The chemical problem at this site on the co-chaperone GroES was how to grip a surface made largely of loops. It offered several acidic side chains, exposed backbone groups and only modest nonpolar patches, so a binder had to make contacts good enough to pay for taking polar groups out of water.

The target sequence was: MTSVYSTGAVVIPDNPPVPKGYHLLIVMPKVDEKTKGGILLPGEVKSREDVASIVGKVISVGDTCYPETDPRFASGPWCQEGDWVMVSKYAGHRFEYDGVEMRVMNDDSILAVVDDPTKVSRATA

The starting minibinder, 76 residues long, was: SDEEFPVEELLTSASARRVVYEIAKEVYEEAGRPSSARSVFALARRVEERLAKRAGKIRRREIKEVAEEAAKEVLQ

Here is the predicted structure of the unmutated complex.
Amino acid sequence: MTSVYSTGAVVIPDNPPVPKGYHLLIVMPKVDEKTKGGILLPGEVKSREDVASIVGKVISVGDTCYPETDPRFASGPWCQEGDWVMVSKYAGHRFEYDGVEMRVMNDDSILAVVDDPTKVSRATA
Amino acid sequence: SDEEFPVEELLTSASARRVVYEIAKEVYEEAGRPSSARSVFALARRVEERLAKRAGKIRRREIKEVAEEAAKEVLQ
Repeated sequence: MTSVYSTGAVVIPDNPPVPKGYHLLIVMPKVDEKTKGGILLPGEVKSREDVASIVGKVISVGDTCYPETDPRFASGPWCQEGDWVMVSKYAGHRFEYDGVEMRVMNDDSILAVVDDPTKVSRATA
Repeated sequence: SDEEFPVEELLTSASARRVVYEIAKEVYEEAGRPSSARSVFALARRVEERLAKRAGKIRRREIKEVAEEAAKEVLQ
């Protein structure tokens, strides 16, 4: 159990912000420095922090996301609520809400949909 | 065709979850109702909640029946 991401690790606060327009709300996972087996080494914490800054869970979508009239979305939405998605490290408006790191992002800022976030790790070199 | 899906995949795999989205979209279209990605997602989530009570495999037609029933709560 070495991944910072598990399907049960993301905390969704009550009454989260509501994204408007073509924006998405994404919750970023939190890296815990302490586990049941002990305290993570500094390099392990850094690696988990790197992954936690680029993979998050889509919580909600704005009312005009992914319009069918836009050719970019001809095959449908790029993601759904509940999907894990990859985003650029600095993308979107980053903030904390009730102690949970979140981002409000444009609907076209999703880089990939990730079926299993526990398989994502920092690239070496 | 009447493809079968493991219920667990429909709740956890992004590609299988898209099947539920597509079925929910079909229900909106057949009802002649306007929809958005957000409204179709909401119906899809209701379908997923009902599917979570099942085990094994389910046919596409059965998923659509679940979606039609869930839609009665939304499209009245």

All structures and binding effects here were computed rather than measured, and may be mistaken.

In the starting model, the binder's helix 2 supplied most of the polar contacts. Its A14 made a backbone hydrogen bond to target D115, R17 engaged target Q80 through D83, and R18 hydrogen-bonded to the target backbone at S75 and P77. Further along, Y21 lay against target P77 and K25 paired with target E68. On helix 3, R38 rested on target V61, G62 and D63, F41 covered target V61, P77 and Q80, and R45 hydrogen-bonded to that same Q80. Each step made one swap in the best design so far, the incumbent, and was judged against it.

The first step, R to E at position 38 in helix 3, was predicted to be harmful to binding. The glutamate kept the arginine's contact with target D63 but lost V61 and G62. It also put one negative charge close to another, and that repulsion was the likely cost.

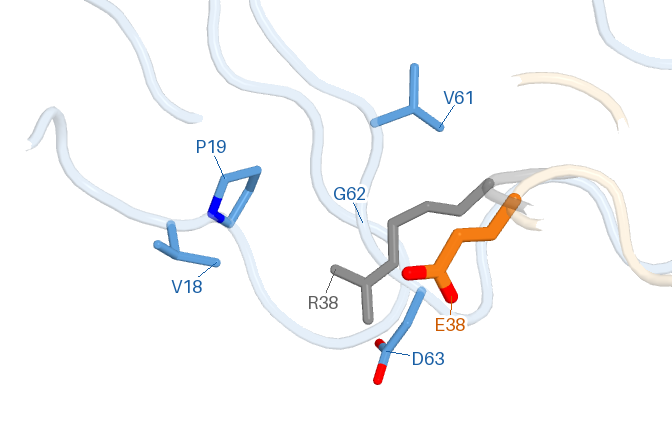
R to E at position 38 near target V61, G62 and D63, with the old side chain gray, the new one orange and target residues blue. Each close-up shows one of several predicted models, with close polar atoms joined by dashes; only those that persist from model to model count as bonds in the text.

Next, A to H at position 14 in helix 2 was examined, and modelled binding was essentially unaffected. The hydrogen bond to target D115 survived, as it came from the binder's backbone. The ring added contact with target V113 to no evident benefit, so alanine stayed.

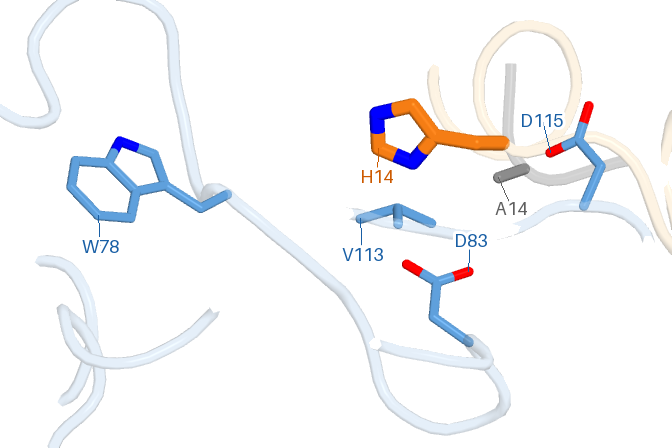
A to H at position 14, with target W78, D83, V113 and D115.

After S to N at position 36, in a binder loop, predicted affinity was on a par with the incumbent's. Serine had only grazed target D63, whereas asparagine hydrogen-bonded to its backbone. A bond like that may do little more than replace one to water, and the swap was not kept.

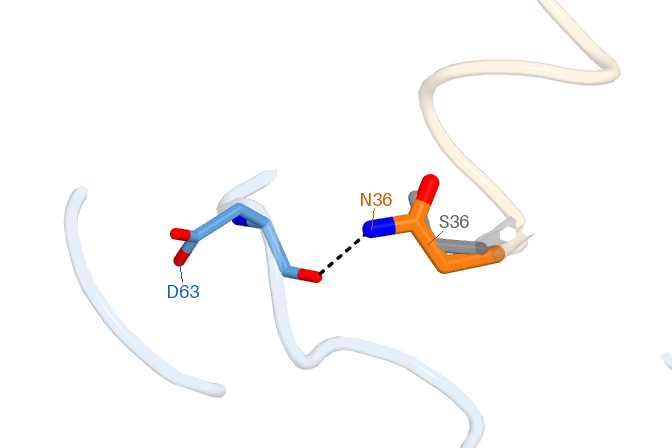
S to N at position 36, with target D63.

With R to Y at position 38, the binder's computed hold on the target was about the same. Tyrosine lay against target D63 and gave up V61 and G62, just as glutamate had. This suggested that those lost contacts mattered little and that glutamate's trouble had been its charge. Arginine remained.

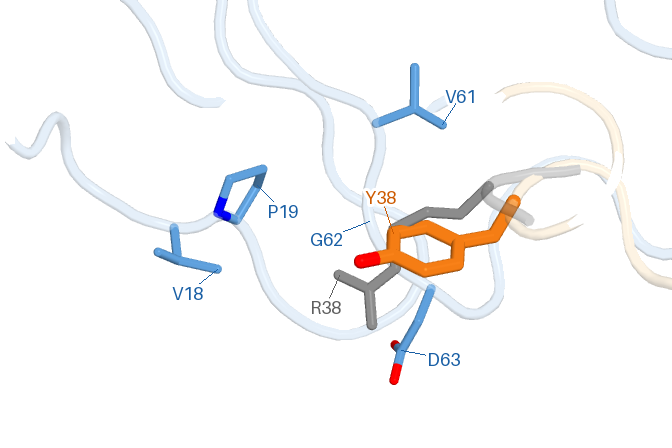
R to Y at position 38, with target V61, G62 and D63.

For A to E at position 37 in helix 3, the predicted call was far worse. Alanine had sat just within reach of target C65, Y66 and P77, and the variant could not be placed reliably on the target. Probably a longer, charged side chain fitted poorly so close to the loops of an already acidic surface.

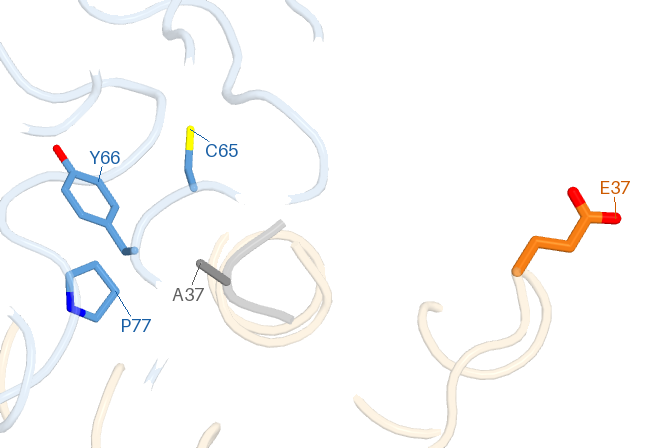
A to E at position 37, overlaid on the incumbent's pose beside target C65, Y66 and P77.

Swapping R to L at position 17 in helix 2 was very harmful to predicted binding. Arginine had formed a salt bridge with target D83, lain against G82 and hydrogen-bonded to the backbone of E81, while its own backbone bonded to Q80. The variant had no convincing binding mode, plausibly because a leucine side chain offers neither charge nor hydrogen bond donors.

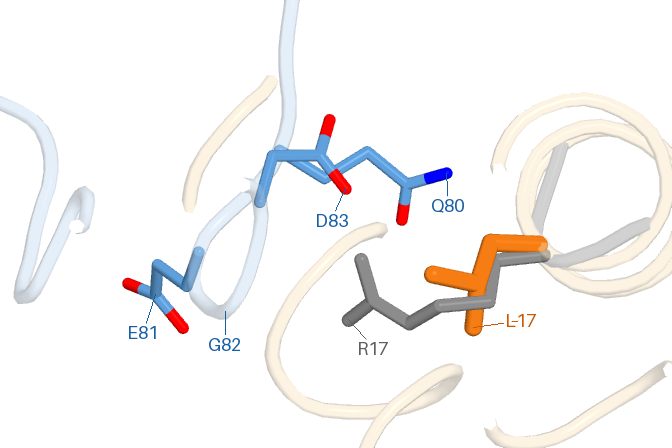
R to L at position 17, overlaid on the incumbent's pose beside target Q80 through D83.

When R to K at position 17 was examined, modelled binding was sharply diminished. The positive charge was preserved, yet the binder's placement again became uncertain. Lysine is shorter and ends in a single amine, so it probably could not serve target D83 and the E81 backbone together as arginine's broad guanidinium group had.

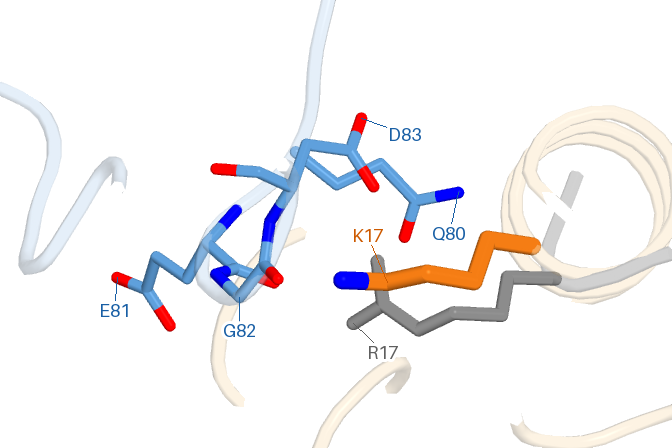
R to K at position 17, overlaid on the incumbent's pose beside target Q80 through D83.

After K to D at position 25 in helix 2, the binder showed a large loss in predicted affinity. Lysine had formed a salt bridge with target E68, and no trustworthy complex emerged with aspartate. Reversing the charge presumably turned attraction into repulsion, though this step could not separate losing the one from gaining the other.

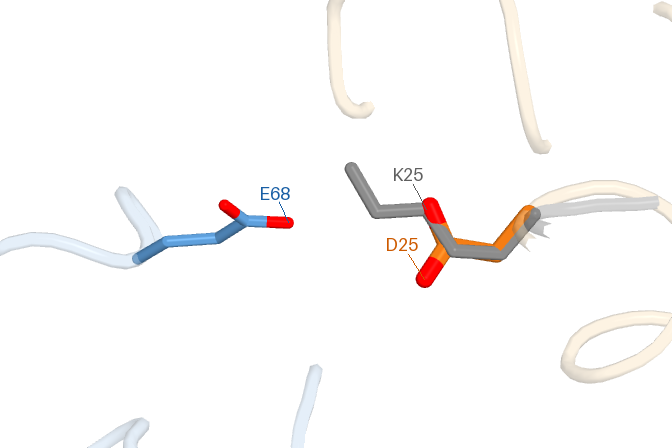
K to D at position 25, overlaid on the incumbent's pose beside target E68.

With S to R at position 13, in the loop before helix 2, the modelled hold tightened, and this variant became the incumbent. The residue's own contacts did not explain it, since both side chains merely brushed target D115. Elsewhere, binder S15 gained a hydrogen bond to D115, and binder R38 gained a salt bridge with target D63 while leaving V61. Those shifts may have helped, as may extra positive charge near an acidic surface.

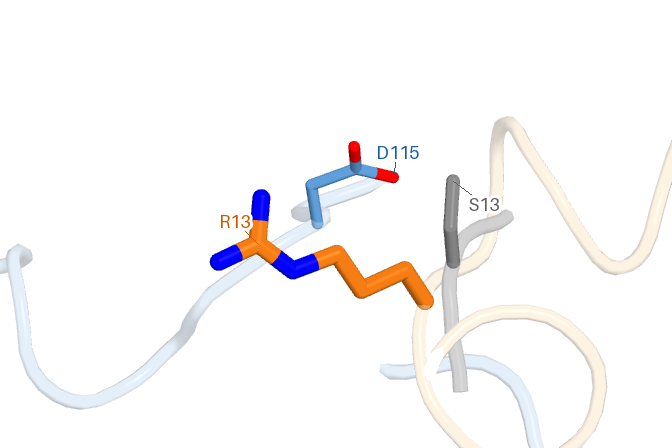
S to R at position 13, with target D115.

For A to H at position 37, the computed call was worse than the new incumbent. Histidine made far more contact than alanine had, lying against target Y66, E68, G76 and P77, bonding to the Y66 backbone and using its own backbone to bond to E68. However, binder K25 lost its salt bridge with E68. The ring seemed to have won its contacts at the expense of a more valuable one.

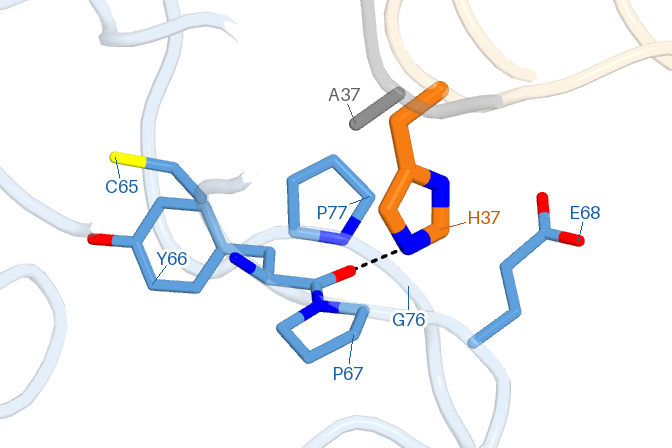
A to H at position 37, with target Y66, E68, G76 and P77.

Swapping F to M at position 41 in helix 3 was beneficial for predicted binding, and it was carried forward alongside R13. Methionine kept the ring's contacts with target V61, P77 and Q80 and also reached E81. Binder R45 gained a salt bridge with E81, while binder R38 lost its bridge with target D63. A flexible nonpolar chain may have followed this uneven patch better than a rigid ring, letting the helix settle toward E81.

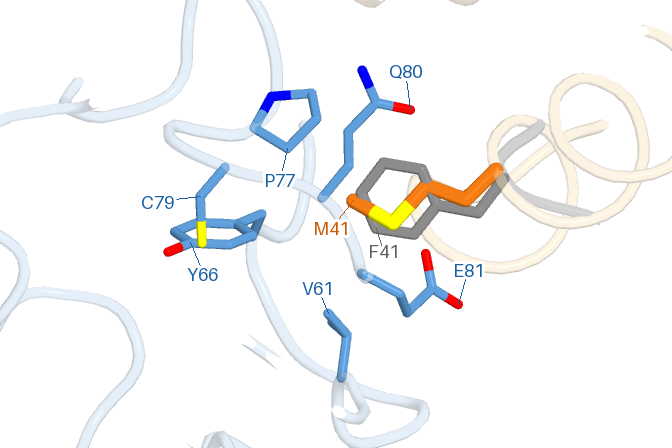
F to M at position 41, with target V61, P77, Q80 and E81.

Then A to N at position 44 in helix 3 was examined, and computed binding was greatly diminished. Alanine had scarcely reached target Q80, whereas asparagine hydrogen-bonded to it, and binder R45 lost its own bond to that residue. Binder R38 regained its salt bridge with target D63, which did not rescue the design. The larger side chain probably disturbed a better arrangement around Q80.

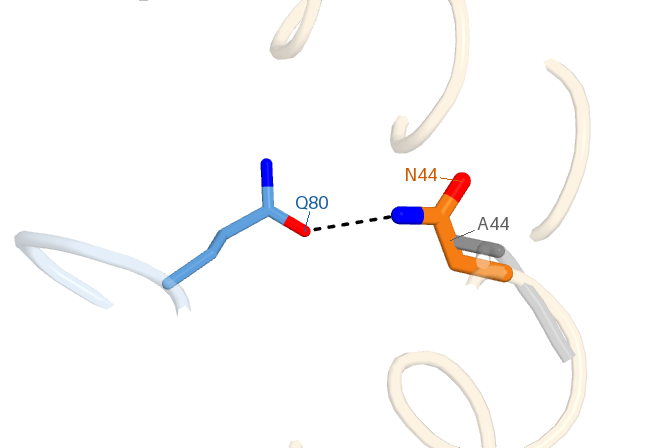
A to N at position 44, with target Q80.

After A to V at position 67 in helix 4, predicted affinity fell far below the incumbent's. This alanine had no persistent contact with the target, so the interface did not explain why the variant lacked a dependable docked position. One possibility was that valine, branched and less suited to helices, upset the binder's own fold.

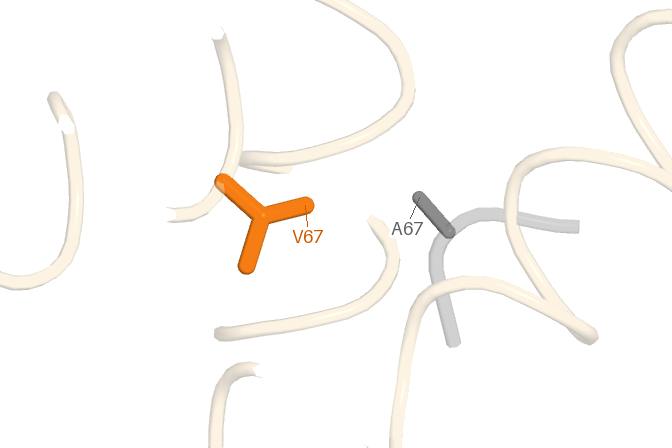
A to V at position 67, overlaid on the incumbent's pose, with no target residue near enough to draw.

With A to V at position 44, the predicted hold loosened. Valine, like alanine, only skimmed target Q80, but binder R45 again lost its hydrogen bond there. A polar and a nonpolar replacement had now both cost that bond, which pointed to size as the shared problem, although valine's penalty was smaller than asparagine's.

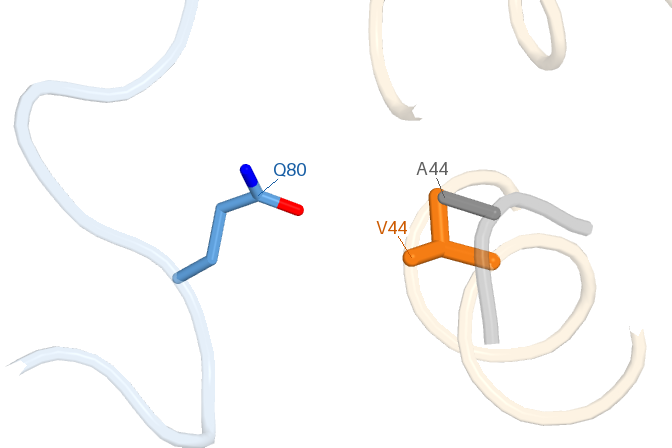
A to V at position 44, with target Q80.

For M to Y at position 41, the modelled call was far worse. Methionine had fitted against target V61, P77, Q80 and E81, while the tyrosine variant found no well-defined seat. Since phenylalanine had been workable here, the ring alone seemed an insufficient explanation. The added hydroxyl may have crowded the patch or been buried without a partner.

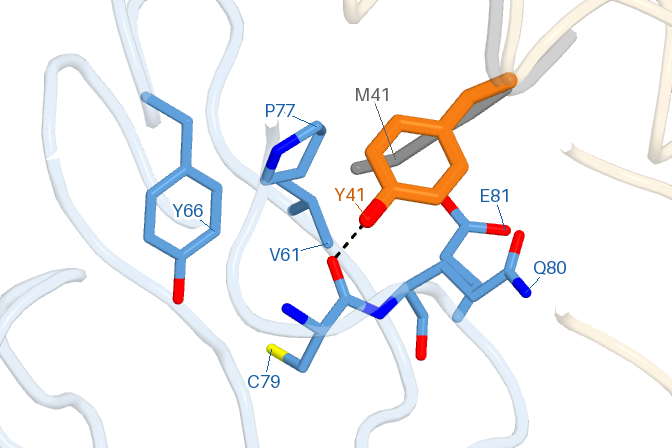
M to Y at position 41, overlaid on the incumbent's pose beside target V61, P77, Q80 and E81.

Swapping R to Q at position 17 was severely harmful to expected binding. Arginine's network along target Q80 through D83 gave way to a complex too uncertain to interpret. Glutamine can donate hydrogen bonds but has less reach and no charge. Taken with leucine and lysine, this suggested that the position needed arginine's charge, length and geometry together.

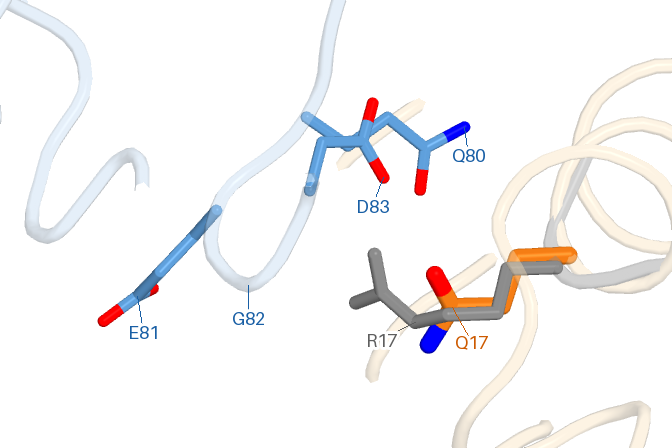
R to Q at position 17, overlaid on the incumbent's pose beside target Q80 through D83.

The best design overall carried S to R at position 13 and F to M at position 41. It was predicted to bind far better than the start, with a confidently modelled interface.

Its sequence was: SDEEFPVEELLTRASARRVVYEIAKEVYEEAGRPSSARSVMALARRVEERLAKRAGKIRRREIKEVAEEAAKEVLQ

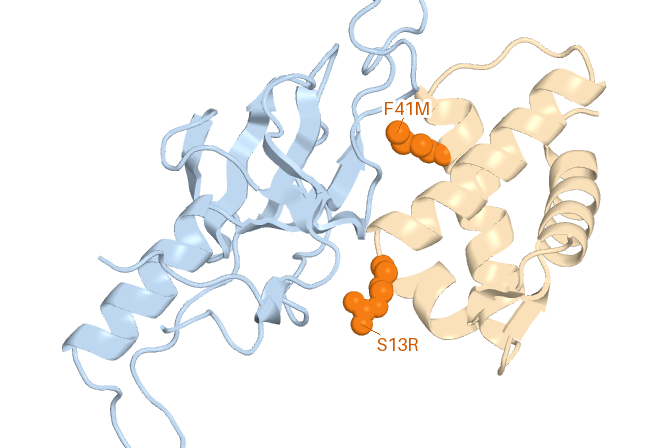
The whole final complex, with the target pale blue, the binder pale orange and the changed side chains at positions 13 and 41 as orange spheres.

The predictions favored a binder that met this target's acids with well-placed positive charges: R17 at target D83, K25 at target E68 and R45 at target E81 and Q80. None of the replacements tried at position 17 stood in for arginine, not even lysine. Arginine was also preferred to serine at position 13, perhaps indirectly. Binder A14 and S15 held target D115, R18 bonded to the target backbone and Y21 covered target P77 and Q80, although positions 15, 18, 21 and 45 were never varied.

For packing, the models preferred flexible, nonpolar methionine to either aromatic at binder position 41, and small alanines at 37, 44 and, away from the interface, 67. Position 14 tolerated histidine, 36 asparagine and 38 tyrosine. What the predictions argued against was acidic side chains at 25, 37 or 38, and added bulk that displaced a neighbor's salt bridge or hydrogen bond, even when it made new contacts of its own.